The binder covers a broad face of an IS200/IS605 family transposase from Bacillota. Strands with exposed hydrophobic side chains form the middle of this surface, and helices and loops form its rim.

The target sequence, possibly one domain of the protein: MDGYKKNSHAVYDIKYHVVWVTKYRYKVLYGQIAISTKELIRQGCEAKGTTILQGSVGKEHIYLLLSCPPSLAPSKILQYLKERSSRLLQDQFPELKKKYWGQHLWAKGYFCASVGRVDEETIRNYIAKQSSEEKNETFRIEE

The starting design, a 79-residue minibinder: QKSDYQIFFEILDKALKIKDPEEMKKFLYKSVLREGIKVVGLGQKYKDKNGKEYSDENIQDPEELKILKEIYEEVKKEQ

Predicted starting complex, target first:
């Protein structure tokens, strides 16, 4: 049984495609809001012992390729990231708090699928396209 | 020939055009499942280097798991 990865002994972390979106799909994640969103997500992942391999802050969505230890549920990480960033971004940006009436920044739920071997070239090309066409903030392949 | 990642990103680009977040999520899961991409919560098991066993059902949000299982059964009937 190998729904997360092959019976390989090289890596113990599980990698996931993760997507979630802003409540109402408002295109609010630009400029300083996007920069702060990226940093808050990076900080939250670091605090929870997860690694962002790649990702993009779209105008109304977040895409991440996450690497998580098998003992750590991605649902708990995503709950933490979403709750923390919603609160802190609205505290930092009054225009955002006004637009959401102090309520949740993010729509309920998320998409999460495990992945096999990382295809760095394909991921890099997608992220580069997001950056050049939409001028999205991106997470680069690093620890 | 397209890799699983190319397939996923093509699906993601289509999904992001769906405004309703619940319909977007459903489209994403259905599409990746139709392509045979593995999804967390459908009963896979794995072991760490110490032999400790983990089930992917134990690491999913119960409400999300219910939705995922419904989608999985729907896709399974199509195939």
């Amino acid at each position: 049984m190998d729904g997360y990865k092959k019976n390989s002994h090289a890596v113990y972390d599980i990698k996931y495609h993760v997507v979630w979106v802003t409540k109402y799909r408002y295109k609010v994640l630009y400029g300083q809001i996007a920069i702060s969103t990226k940093e808050l997500i990076r900080q939250g992942c670091e605090a929870k012992g997860t690694t962002i391999l790649q990702g993009s802050v779209g105008k109304e969505h977040i895409y991440l390729l996450l690497s998580c230890p098998p003992s750590l549920a991605p649902s708990k990480i995503l709950q933490y990231l979403k709750e923390r960033s919603s609160r802190l971004l609205q505290d930092q940006f009054p225009e955002l708090k006004k637009k959401y009436w102090g309520q949740h920044l993010w729509a309920k739920g998320y998409f999460c699928a495990s992945v096999g071997r990382v295809d760095e070239e394909t991921i890099r090309n997608y992220i580069a396209k997001q950056s050049s066409e939409e001028k999205n903030e991106t997470f680069r392949i690093e620890e | 020939q397209k890799s699983d990642y190319q397939i996923f990103f093509e699906i993601l680009d289509k999904a992001l055009k769906i405004k309703d977040p619940e319909e977007m999520k459903k489209f994403l899961y259905k599409s990746v499942l139709r392509e045979g991409i593995k999804v967390v919560g459908l009963g896979q098991k794995y072991k760490d280097k110490n032999g400790k066993e983990y089930s992917d059902e134990n690491i999913q949000d119960p409400e999300e798991l219910k939705i995922l299982k419904e989608i999985y059964e729907e896709v399974k009937k199509e195939q």

The binder's first two helices lie across the target's strands, while its later loops and third helix reach toward target P70–S75 and Y110. Every structure and binding effect here is computed, and none is measured. Swaps always refer to binder residues, and each mutant is compared with the working design, the best one so far.

What does L12K do? L12, in the binder's first helix, rests against target V19 and Y126.

Prediction: Binding is much weaker. The lysine only grazes target V19, Y63 and Q130, the binder shifts, and hydrogen bonds to target R117 and D119 disappear. This spot probably needs a nonpolar side chain to fill it.

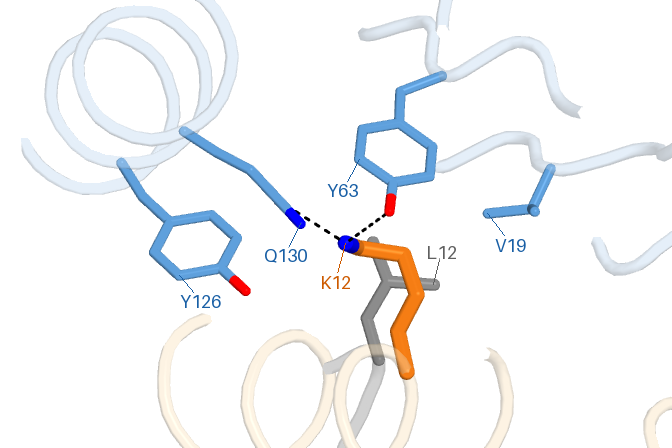
L12K beside target V19, Y63, Y126 and Q130, with the old side chain in gray, the new one in orange and target residues in blue. In every panel, a dashed line is a polar contact in that particular model; the description keeps to bonds found in a majority of the models.

What about E64K, which reverses the charge of a third-helix residue lying against target Y110?

Prediction: The swap is strongly deleterious, and the binder has no reliable modelled placement. Repulsion from target K108 is one possible cause.

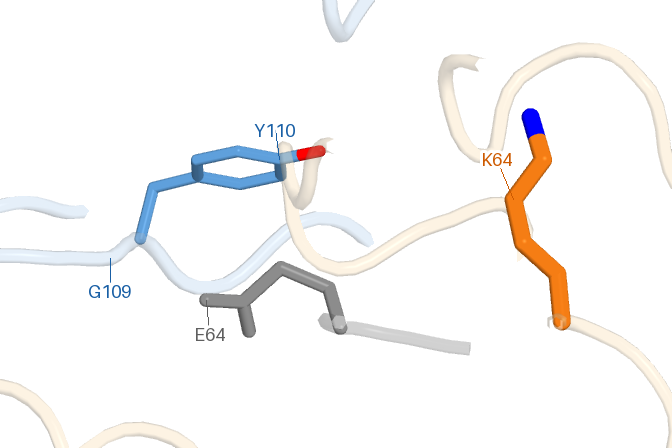
E64K laid onto the earlier design's pose, with target G109 and Y110.

How does L12P fare, putting proline where leucine meets target V19 and Y126?

Prediction: Binding is greatly reduced. Proline makes no lasting target contact, and the binder slides, bringing its I7 to target Y126 and its I11 to target V19. Like lysine, proline likely leaves the leucine's space poorly filled, and it may also distort the helix.

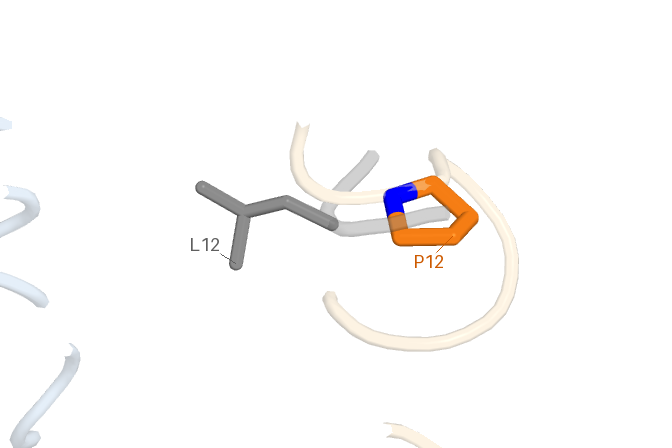
L12P, with the old binder laid onto the new pose and no target residue near enough to draw.

What happens with I18E/V32H? The backbone of loop residue I18 hydrogen-bonds to target R25, and V32, in the second helix, touches target F111.

Prediction: The pair is very damaging, leaving no dependable model of the complex. Both swaps make a hydrophobic position polar, which could upset the fold or the interface, but their effects cannot be separated.

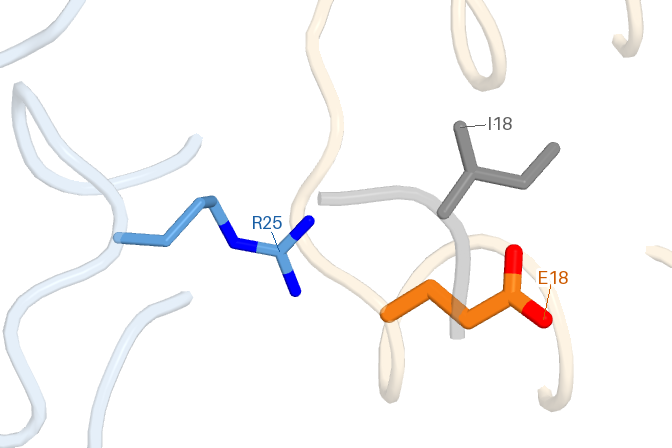
I18E laid onto the earlier design's pose, with target R25.

Where does L28H lead? L28 is another second-helix residue in contact with target F111.

Prediction: Binding is far weaker, and the binder's position becomes uncertain. A polar ring is probably a poor substitute for leucine against this hydrophobic patch.

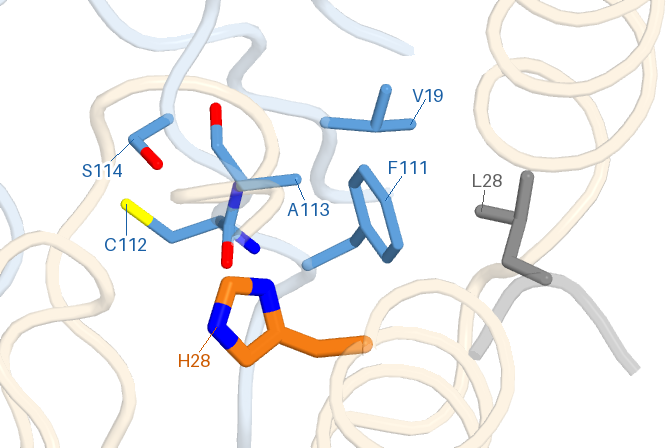
L28H laid onto the earlier design's pose, with target V19 and F111 through S114.

Does D61N change anything? This loop aspartate just brushes target S75 and Y110.

Prediction: The swap is neutral, so the starting design stays. Asparagine makes the same glancing contacts, suggesting that the charge matters little here.

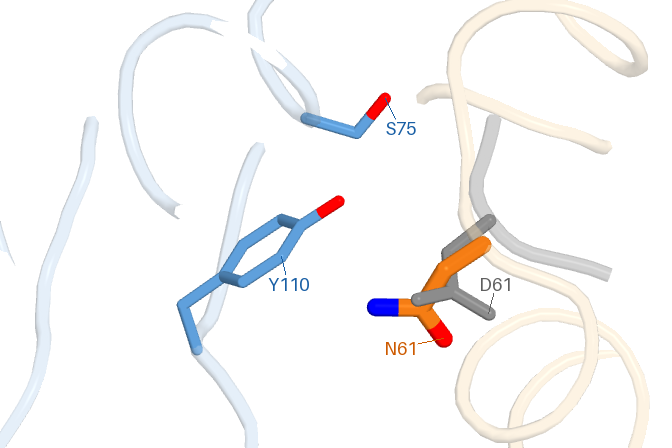
D61N near target S75 and Y110.

What is the effect of Y46Q, on a binder strand where tyrosine leans on target I14 and P70?

Prediction: Binding is essentially unchanged. Glutamine only skims target S114, and binder D13 loses its hydrogen bond to target Y126. New contacts from binder I59 and Q60 to target Y110 may compensate.

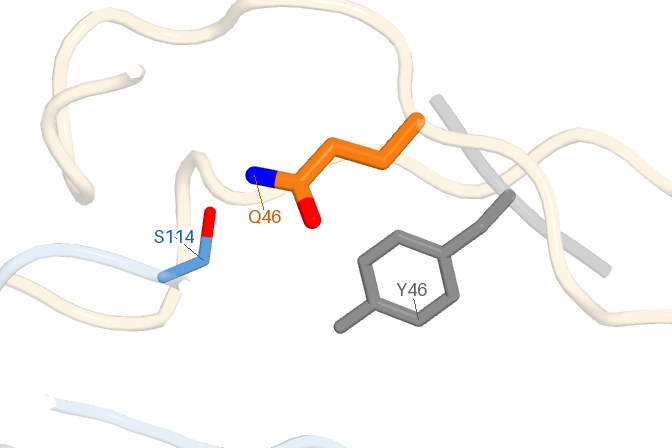
Y46Q near target S114, with the old binder laid onto the new pose.

How about Y5N? Near the start of the first helix, Y5 touches target H17, V115, R117, V118, D119, T122 and I123, and hydrogen-bonds to the R117 backbone.

Prediction: Binding is stronger, and this becomes the working design. Asparagine keeps contact with target D119, T122 and I123 and hydrogen-bonds to the D119 backbone, while the backbone of binder K38 gains a bond to target S114. A small polar group may let the helix sit more comfortably, even though it touches less.

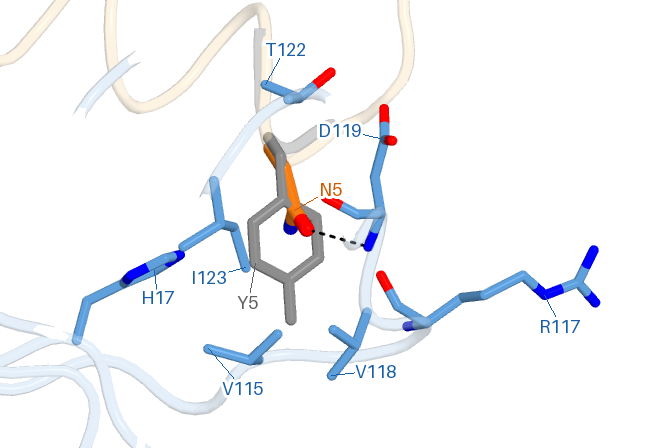
Y5N among target H17, V115, R117, V118, D119, T122 and I123.

What comes of V39P, in a loop that lightly touches target C112 and A113?

Prediction: The swap is tolerated, with no gain, and is not kept. Proline makes the same faint contacts, so the loop seems able to accept its constrained backbone.

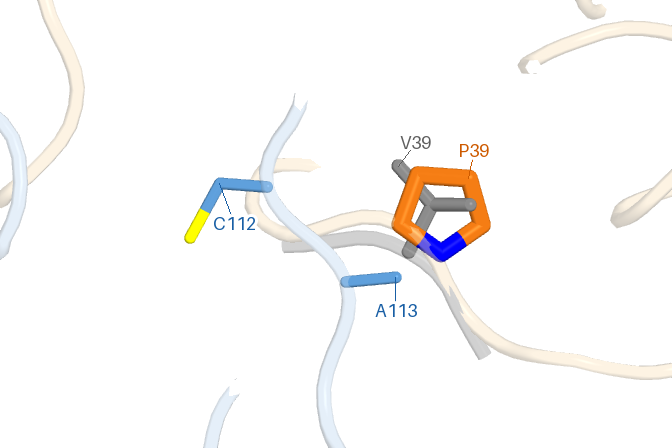
V39P next to target C112 and A113.

And L28Y/N50H? In the working design, L28 contacts target V19 and F111, while loop residue N50 has no stable target contact.

Prediction: Together they are very harmful. Tyrosine keeps target F111 but loses V19, and H50 stays clear of the target. Binder F8 also leaves target F111, and binder P21 leaves target V21 and R25. Given the L28H result, a polar ring at 28 is the likelier culprit, though N50H is not tested alone.

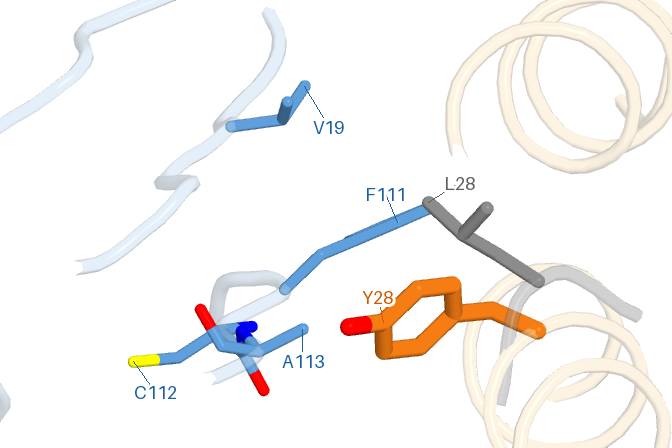
L28Y with target V19, F111, C112 and A113.

What does I59M bring? This loop isoleucine sits against target A73 and P74, with its backbone hydrogen-bonded to target S75.

Prediction: Binding is improved, and M59 joins N5 in the working design. Methionine preserves those contacts and also reaches target I14 and P70. Its longer, unbranched side chain probably fills more of this nonpolar recess.

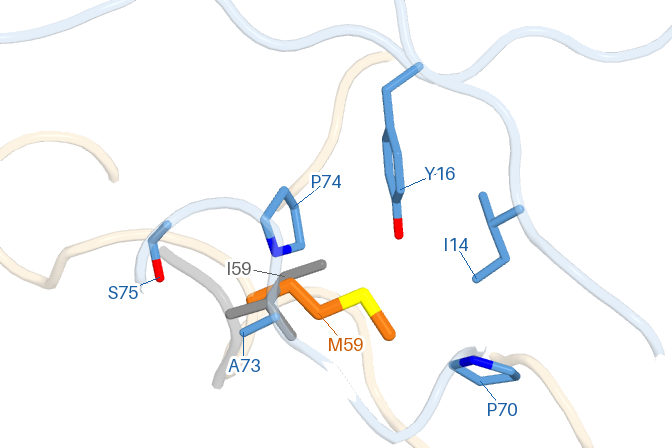
I59M with target I14, Y16, P70, A73, P74 and S75.

How does L16W compare? L16, in the first helix, touches target H61 and bonds through its backbone to target R25.

Prediction: The swap is harmless but no better, so leucine stays. Tryptophan adds contact with target V19 and a hydrogen bond to target Y126. These gains may be offset as binder L12 loses target V19 and binder K19 nears the like-charged target K27.

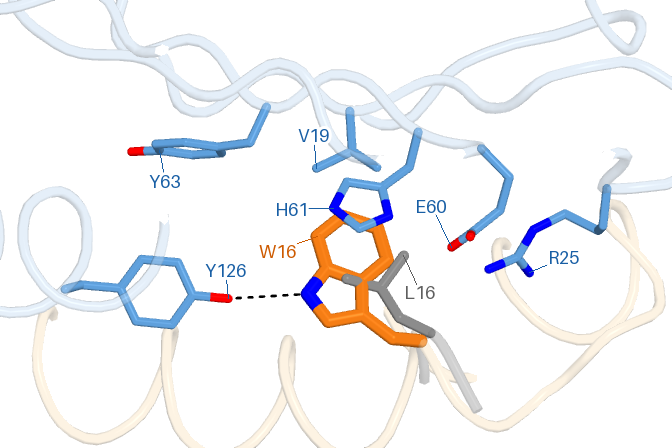
L16W among target V19, R25, E60, H61, Y63 and Y126.

Does Q6H matter, where the first helix meets target T122?

Prediction: Binding is about the same, and glutamine is retained. Histidine also rests on target T122, so either polar side chain seems adequate. Binder N5 gains a bond to the target R117 backbone, without evident benefit.

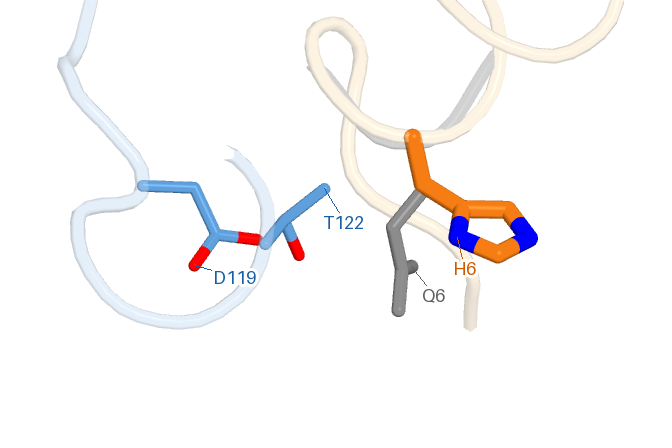
Q6H beside target D119 and T122.

What about V39P/N58D? Both are loop residues with light contacts, V39 to target C112, A113 and S114, and N58 to target A73.

Prediction: The combination is beneficial, and both swaps enter the working design. The new side chains still only graze the target, but binder Y29 gains a hydrogen bond to the target Y110 backbone and binder K49 contacts target Y12. The effect may be indirect, through loop shape. V39P alone was neutral in an earlier design and N58D is never tried alone, so the credit stays with the pair.

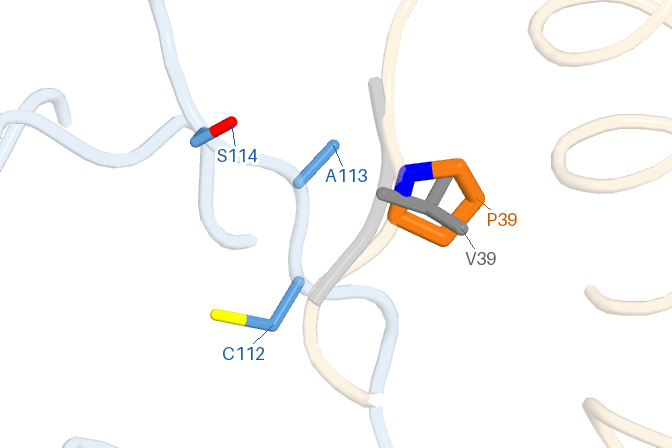
V39P, from the double mutant, with target C112, A113 and S114.

What follows from K25M/Y54L? K25, in the second helix, skims target K108, G109 and Y110, and Y54, on a strand, lies against target P70 and S71.

Prediction: Binding is sharply reduced. Methionine settles against target W20, Y110 and F111, but leucine hardly reaches target P70, and binder K38 loses its bonds to target S114. Either swap could be responsible, and the added hydrophobic contact does not make up the loss.

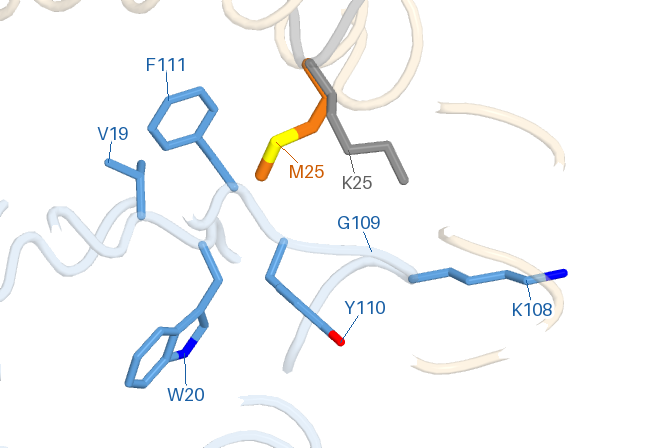
K25M with target V19, W20 and K108 through F111.

How does Y29W perform? This second-helix tyrosine touches target F111 and hydrogen-bonds to the backbone of target Y110 and C112.

Prediction: The swap is deleterious. Tryptophan still meets target F111 but makes neither hydrogen bond, which suggests that the tyrosine hydroxyl helps position the helix.

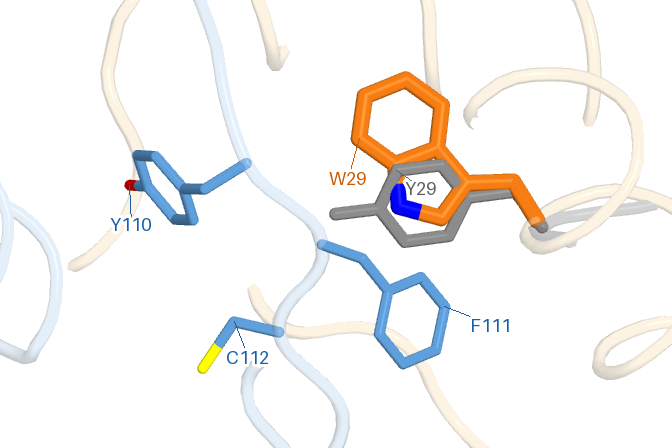
Y29W beside target Y110, F111 and C112.

What does F8R do in the first helix, where phenylalanine nestles against target H17, Y63 and F111?

Prediction: Binding is much weaker. Arginine touches target H17 and V115 but abandons both aromatic partners, and hydrogen bonds from binder N5 to target D119 and binder K19 to target R25 vanish. A charged chain probably cannot fill this hydrophobic site as the ring does.

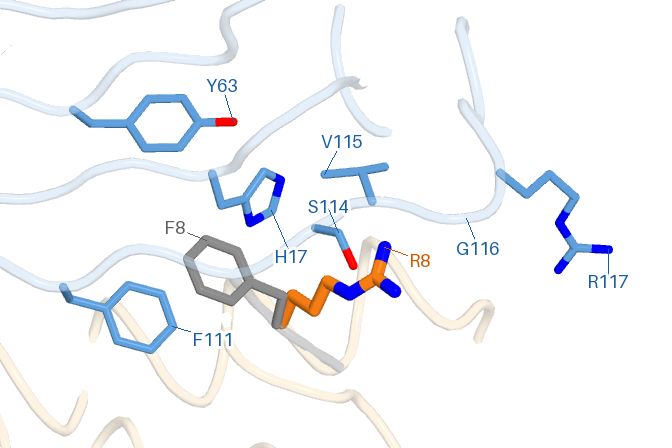
F8R with target H17, Y63, F111 and S114 through R117.

What about K47R, on a binder strand that brushes target Y12 and P70?

Prediction: Binding is effectively unchanged, and lysine stays. The mutant forms a backbone-to-backbone hydrogen bond with target V11, but the two positive side chains appear interchangeable here.

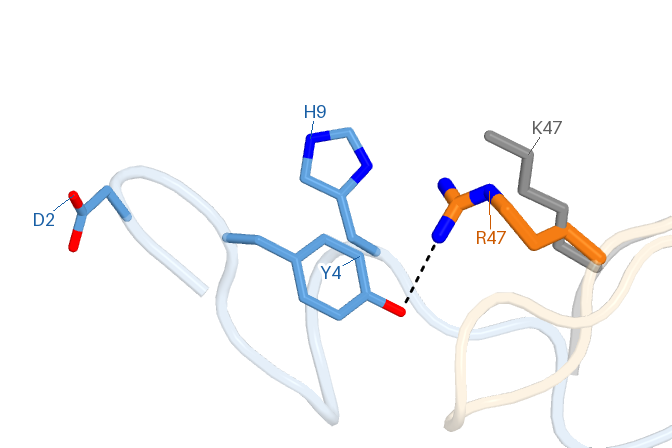
K47R with target D2, Y4 and H9.

The best design overall carries Y5N/V39P/N58D/I59M. Its predicted binding is much stronger than the starting design's, and its interface is modelled with confidence.

Final sequence: QKSDNQIFFEILDKALKIKDPEEMKKFLYKSVLREGIKPVGLGQKYKDKNGKEYSDEDMQDPEELKILKEIYEEVKKEQ

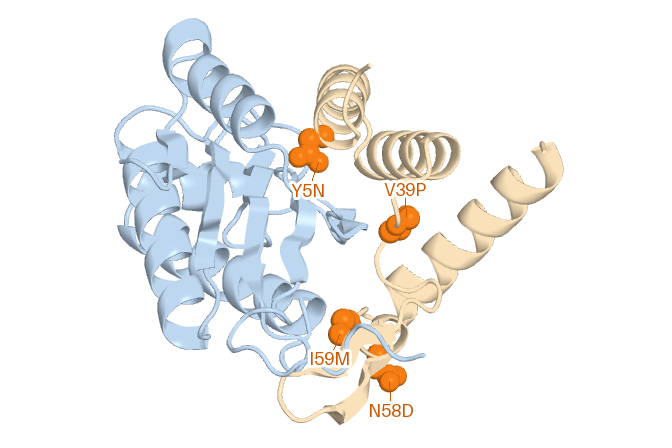
The final complex, with the target in pale blue, the binder in pale orange and side chains that differ from the start as orange spheres.

For this target, the predictions favor a hydrophobic center: binder F8, L12 and L28 covering target H17, V19, Y63, F111 and Y126. Binder Y29 adds both a ring and a hydroxyl that reaches the target backbone. Toward the rim, they favor a small polar asparagine at binder position 5, by target D119, and a flexible methionine at 59, by target P70–P74. Binder P39 and D58 are favored as a pair, and glutamate is preferred to lysine at 64, near target K108 and Y110. Binder positions 6, 16, 46, 47 and 61 each accept the alternative tried.

The predictions argue against positive charge at binder positions 8, 12 and 64, proline at 12, polar rings at 28, tryptophan at 29, and the pairs I18E/V32H and K25M/Y54L. They also caution against simply seeking more contact, since a side chain that touches less can improve predicted binding and one that touches more can leave it unchanged.